The target was a TetR family transcriptional regulator from Actinomycetaceae.

Target sequence: MQSKRRTGEELLDALAAAIMAELTEHGYQNLTFEGVARRAKTSKPVLYRRFTTRSEMVTFAAVRTAPTFLTELQGSTSLRKDFQNLVNVLQRWMEHIEIVTVLGVLSEASPQQREHFSAVTVHPGLVAVTRLYRAAIARGELSEAVLDPFYVRFPMLLLLADILTRGKVDKTELMKLVDRVIIPRLTTL

Starting binder sequence: SLREFDRRARDSRDIMYRYLTDPDAVADDDDDDDDEPARSRRALRRFLRAAERLLDIVEAHVRQ

Folding the sequences together gives this model.
């Protein structure tokens, strides 16, 4: 009984590792159920019971093997430093999953798969930003006005827009947005 | 003014947010005859265009 429960989690870990390895070696557009099954030392029917599409497989693997999460961010000594730490987390995610892979996943995702993707990315980001804002309020850097959903959503959406348009995380360019747009907008409320 | 900036950016920001959080938001010009992959690509394209517009608005605001 105990080994079956651990074997279940061990299988999921093995699948995630195989999917990530296939993704790294062949890229999203060349990722196949056959290649994943071979690398995971399992069969295609095992994969088809769990995943309908490669978009589902990649989303599962990326989340299960994620190196860090935005919810781990804590307020530090200043709002700017906190945003720098947030940008560093985004960089680590882009080292984990290339933007071209994210776009491939989204282009093939159903609405429900897109919602799930957002629940493990966007929502944690909003939680993180809210935590950083509350720390900045406590330090006297921001007013409580920043807690309005418009301002909570704004930094993540703006930084995401830059990453998507540029096709990569460029920390220098993201910090320009932080310094010239985000912080000035927040501190004038 | 920052109020004018917020007003100009609102549509693009809302399109991006709805795409990421609302599974029913993909059908702004609903065409139920499209298959799921075509609808997904159209929704992504709309999202990417909104991201580009948001950046254009931000850059114009910063220049002023």
């Amino acid at each position: 009984m105990q080994s079956k429960r651990r074997t279940g989690e061990e299988l999921l870990d093995a699948l995630a590792a195989a999917i990530m390895a296939e993704l790294t070696e062949h890229g999203y557009q060349n990722l196949t159920f056959e290649g994943v099954a071979r690398r995971a030392k399992t069969s295609k029917p095992v994969l088809y019971r769990r995943f309908t599409t490669r978009s589902e497989m990649v989303t599962f693997a990326a989340v299960r093997t994620a190196p860090t999460f935005l919810t781990e961010l804590q307020g530090s000594t200043s709002l700017r430093k906190d945003f720098q730490n947030l940008v560093n987390v985004l960089q680590r995610w882009m080292e984990h999953i290339e933007i071209v892979t994210v776009l491939g996943v989204l282009s093939e995702a159903s609405p429900q798969q897109r919602e799930h993707f957002s629940a493990v990315t966007v929502h944690p980001g909003l939680v993180a930003v809210t935590r950083l804002y509350r720390a900045a309020i406590a330090r006297g850097e921001l007013s409580e006005a920043v807690l309005d959903p418009f301002y909570v959503r704004f930094p993540m959406l703006l930084l995401l827009a830059d990453i998507l348009t540029r096709g990569k995380v460029d920390k220098t360019e993201l910090m320009k947005l932080v310094d010239r747009v985000i912080i000035p907008r927040l501190t004038t409320l | 003014s920052l109020r004018e900036f917020d007003r100009r950016a609102r549509d693009s920001r809302d399109i991006m947010y709805r795409y990421l959080t609302d599974p029913d938001a993909v059908a702004d010009d609903d065409d139920d005859d499209d298959d799921e992959p075509a609808r997904s690509r159209r929704a992504l394209r709309r999202f990417l265009r909104a991201a580009e517009r948001l950046l254009d608005i931000v850059e114009a605001h910063v220049r002023q």

All structures and effects on binding described here were computed, not measured.

The first round put glutamate in place of the binder's Asp6 and histidine in place of Met16, a pair strongly disfavored by the calculation. In the baseline, the starting design, Asp6 lay against target Phe150 and formed a salt bridge with Arg185, while Met16 touched Leu157 and Ala161. The variant could not be placed reliably, and neither replacement could be singled out.

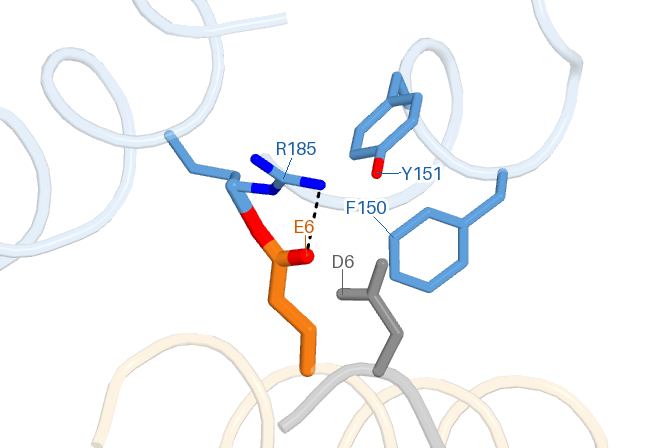
Glutamate in place of Asp6 near target Phe150, Tyr151 and Arg185, with the old side chain gray, the new one orange and target residues blue. Throughout, dashed lines are the polar contacts of just the one model drawn; the description keeps to bonds found in a majority of the models.

With glutamate in place of Leu54, the binder was far less likely to bind, by the model. Leu54, on its second helix, had rested against target Leu158. No dependable complex emerged, but burying a carboxylate against a leucine would probably be costly.

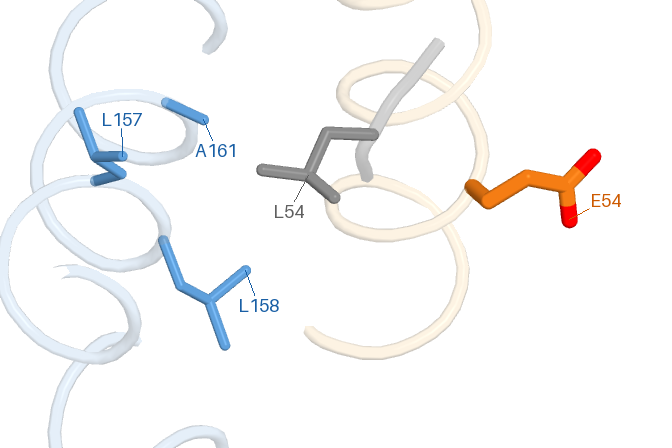
Glutamate in place of Leu54, overlaid on the earlier pose, with target Leu157, Leu158 and Ala161.

Round three combined tyrosine in place of Ala43 with tyrosine in place of Phe47, and the calculation heavily disfavored it. Ala43 had only grazed target Arg114, whereas Phe47 lay against Leu164. Added bulk at 43 or a buried hydroxyl at 47 may have interfered, though the variant's position was too uncertain to tell.

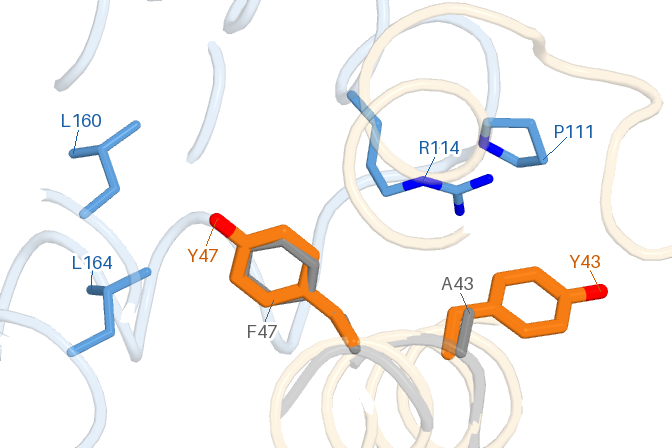
Tyrosines in place of Ala43 and Phe47, with target Pro111, Arg114, Leu160 and Leu164.

Arginine in place of Tyr19 made binding much less likely in the model. The tyrosine had leaned on target Arg114 and hydrogen-bonded to it through the backbone. No trustworthy arrangement was found; exchanging the ring for a positive charge beside another arginine plausibly caused repulsion.

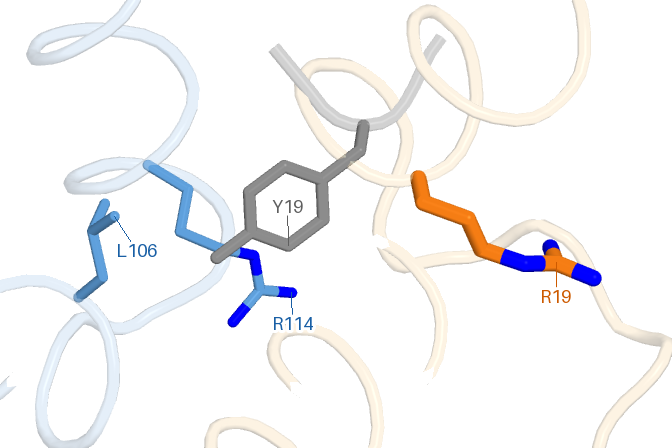
Arginine in place of Tyr19, with target Leu106 and Arg114.

Arginine in place of Tyr17, together with lysine in place of Leu54, was also strongly disfavored by the calculation. Tyr17 had contacted target Leu126, Arg153 and Leu157, and Leu54 had covered Leu158. The complex was poorly defined. Both replacements brought charge to largely nonpolar contacts, so either could have been responsible.

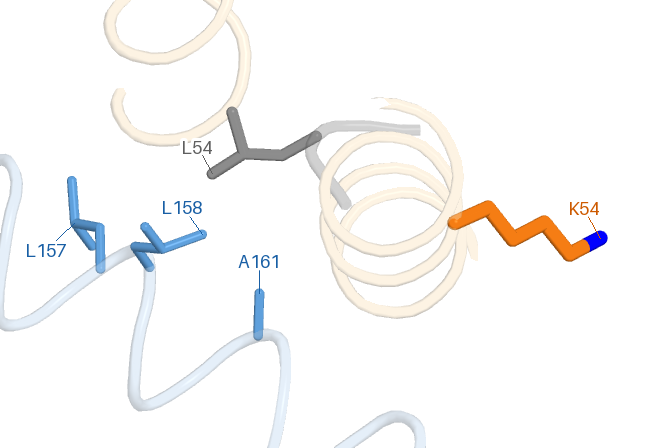
Lysine in place of Leu54, overlaid on the earlier pose, with target Leu157, Leu158 and Ala161.

Round six, methionine in place of Ala51, left the binder far less likely to bind, by the model. Methionine kept the alanine's contact with target Ala161 and reached Leu164, but the binder's Leu48 lost its own contact with Leu164. The longer side chain apparently crowded a closely fitted spot.

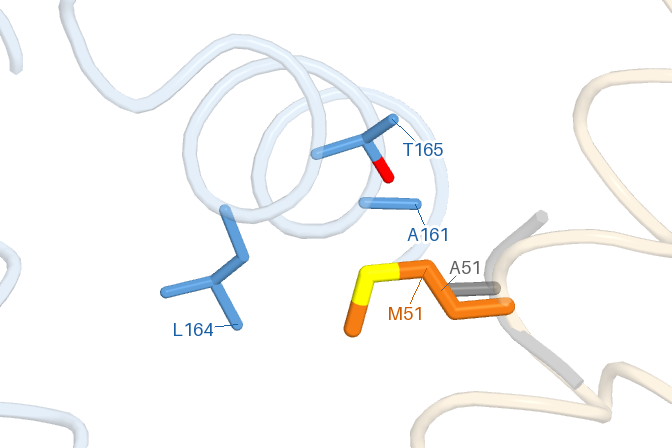
Methionine in place of Ala51, with target Ala161, Leu164 and Thr165.

The calculation strongly disfavored glycine in place of Asp6. Glycine had no side chain to pair with target Arg185 or cover Phe150, and it tends to loosen helices. Either effect could explain why no convincing complex was obtained.

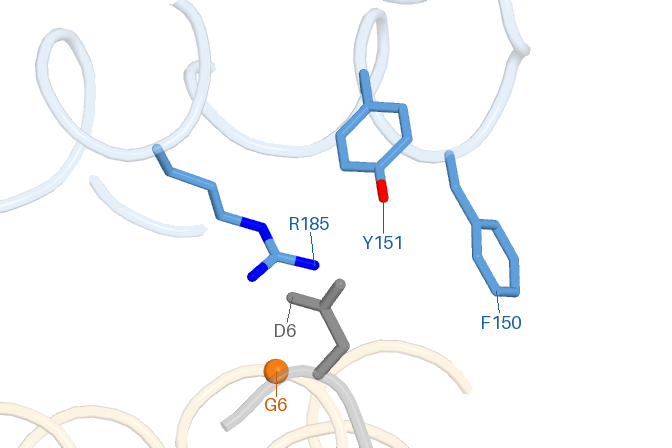
Glycine in place of Asp6, with target Phe150, Tyr151 and Arg185.

Aspartate in place of Tyr17 lowered the modelled likelihood of binding. It stayed against target Arg153 and formed a salt bridge with it, but gave up the tyrosine's contacts with Leu126 and Leu157. The charge pair seemed not to repay the lost hydrophobic packing.

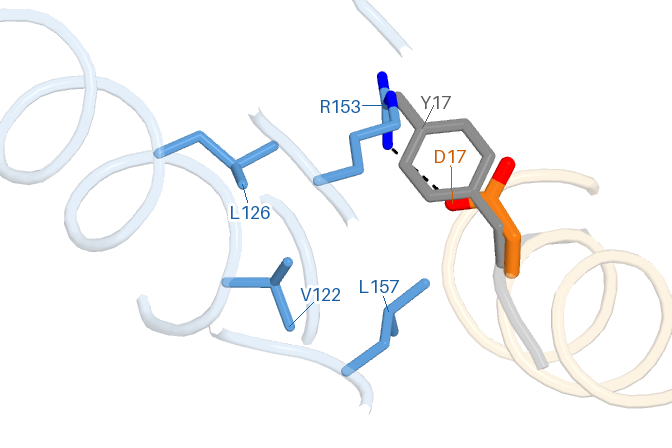
Aspartate in place of Tyr17, with target Val122, Leu126, Arg153 and Leu157.

In round nine, isoleucine in place of Leu48 left predicted binding essentially unchanged. Both side chains met target Leu164, suggesting that this site tolerated a shift in branching. The starting design remained the baseline.

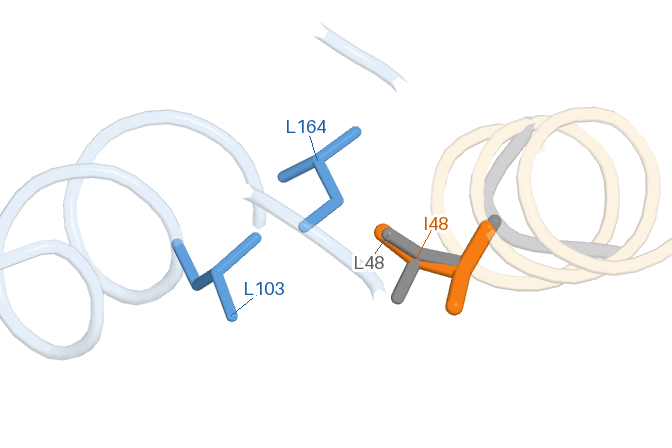
Isoleucine in place of Leu48, with target Leu103 and Leu164.

Aspartate in place of Leu2 was strongly favored by the calculation. Leucine had rested on target Arg185 and Thr188; aspartate stayed against Arg185 and hydrogen-bonded to Thr188. Farther along the binder's first helix, Arg10 gained contact with target Phe150, and Arg13 hydrogen-bonded to the Phe150 backbone. An acidic residue probably suited this polar, positively charged edge better than leucine did. This variant became the baseline.

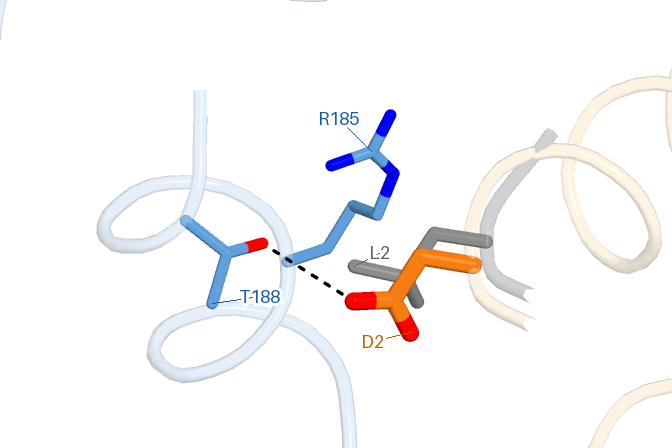
Aspartate in place of Leu2, with target Arg185 and Thr188.

Round eleven paired alanine in place of Thr21 with glutamate in place of Val62, and the binder was less likely to bind, by the model. Thr21 had brushed target Glu115, Ser118, Val122 and His123, whereas alanine skimmed only Ser118. Position 62 moved from Arg180 to Val181, setting a charge against a nonpolar residue. Either change might have outweighed a new contact between binder Phe47 and target Leu160.

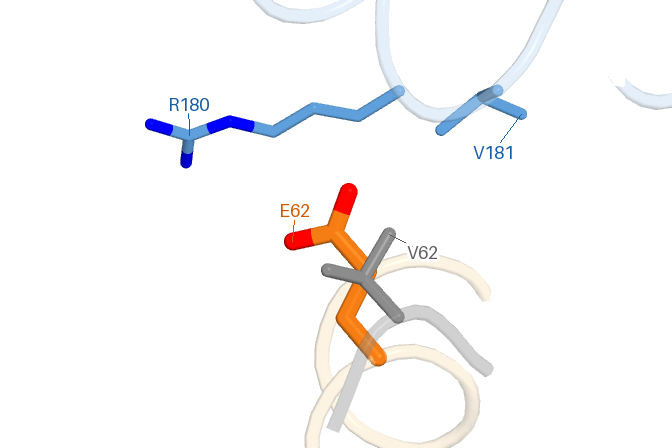
Glutamate in place of Val62, with target Arg180 and Val181.

Tryptophan in place of Val58 was heavily disfavored by the calculation. Valine had touched target Leu158 and Val181; tryptophan kept Val181 but exchanged Leu158 for Leu177. Binder Arg10 also lost its contact with target Phe150, and Arg13 its hydrogen bond there, suggesting that the large ring shifted the binder.

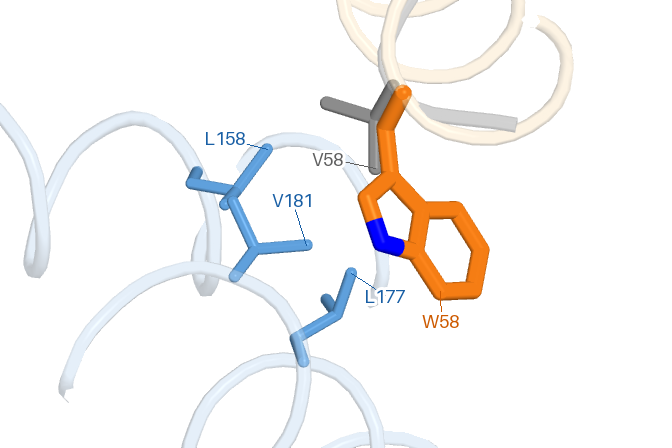
Tryptophan in place of Val58, with target Leu158, Leu177 and Val181.

With tryptophan in place of Asp6, binding became far less likely in the model. The ring spread over target Phe150, Tyr151, Phe154 and Arg185, but the aspartate's salt bridge to Arg185 and its hydrogen bond to Tyr151 in this baseline were gone. Binder Arg13 also came near the like-charged target Arg153. Broader packing apparently could not substitute for the polar interactions.

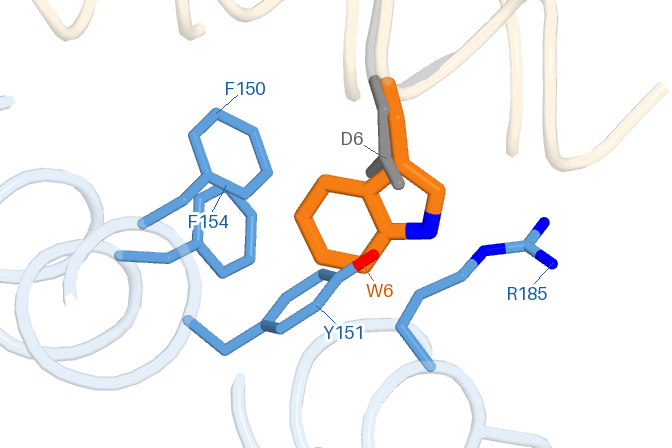
Tryptophan in place of Asp6, with target Phe150, Tyr151, Phe154 and Arg185.

The calculation strongly disfavored round fourteen, leucine in place of Phe5 with isoleucine in place of Leu20. Phe5 had rested on target Phe154 and Val181, while Leu20 touched Val122 and made a backbone hydrogen bond to Ser118. Both replacements stayed hydrophobic, so shape may have mattered, but without a reliable complex the cause remained unresolved.

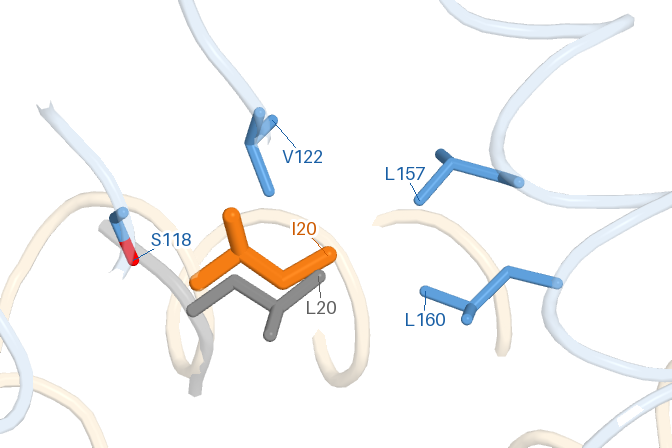
Isoleucine in place of Leu20, with target Ser118, Val122, Leu157 and Leu160.

Methionine in place of Arg13, combined with arginine in place of Ser40, made the binder more likely to bind, by the model. Methionine gave up the hydrogen bond to the target's Phe150 backbone, retained contact with Phe150, Phe154 and Leu157, and added Arg153. Arg40 kept the serine's hydrogen bond to the target's Ala109 backbone, added one to the Ser107 backbone, and lay against Glu108. Binder Met16 and Leu20 gained target Leu160, although Leu20 left Ser118 and Val122, and Phe5 left Val181. Removing a charge near Arg153 and extending the polar contacts could each have helped, but they were not tested separately. Both replacements were kept.

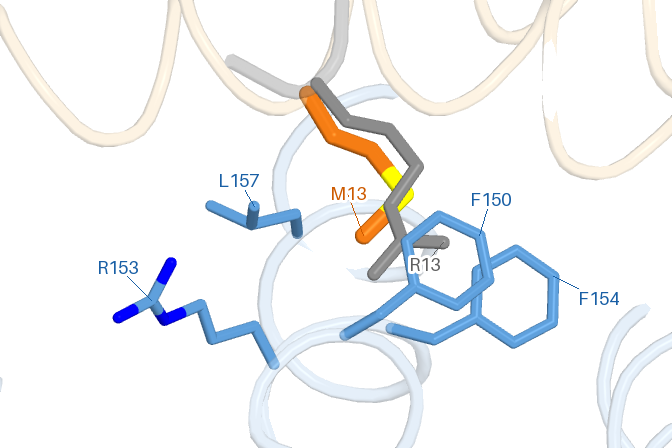
Methionine in place of Arg13, with target Phe150, Arg153, Phe154 and Leu157.

This variant, carrying Asp2, Met13 and Arg40, was the best overall. It had a confidently predicted interface and was far more likely to bind than the starting design, by the model.

Final binder sequence: SDREFDRRARDSMDIMYRYLTDPDAVADDDDDDDDEPARRRRALRRFLRAAERLLDIVEAHVRQ

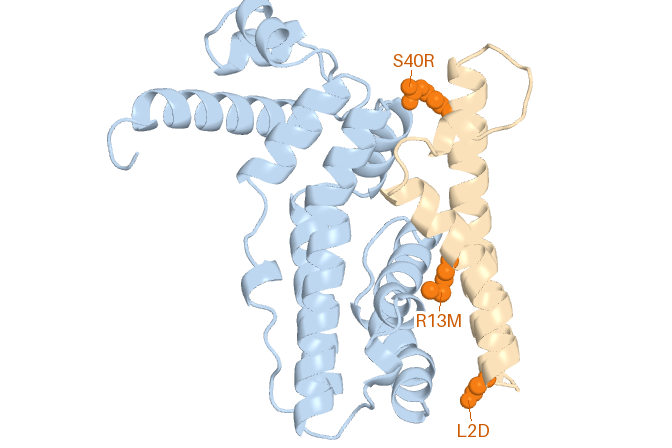
The final complex, with the target pale blue, the binder pale orange and side chains that differ from the start as orange spheres.

The predictions favored a closely fitted hydrophobic center on the target's Phe154, Leu157, Leu158, Leu160, Ala161 and Leu164, covered by binder Phe5, Met13, Met16, Leu20, Phe47, Leu48, Ala51, Leu54, Leu55 and Val58. Single replacements supported a small side chain at 51, a compact nonpolar one at 58, leucine at 54, leucine or isoleucine at 48, and tyrosines at 17 and 19, facing target Arg153 and Arg114. At the edges, the model preferred aspartates at 2 and 6 near target Arg185, and Arg40, together with Met13, was favored where it reached the target backbone at Ser107 and Ala109. The calculations argued against charge on the hydrophobic center, extra bulk at 51 or 58, a positive charge at 19, and giving up the polar interactions of Asp6.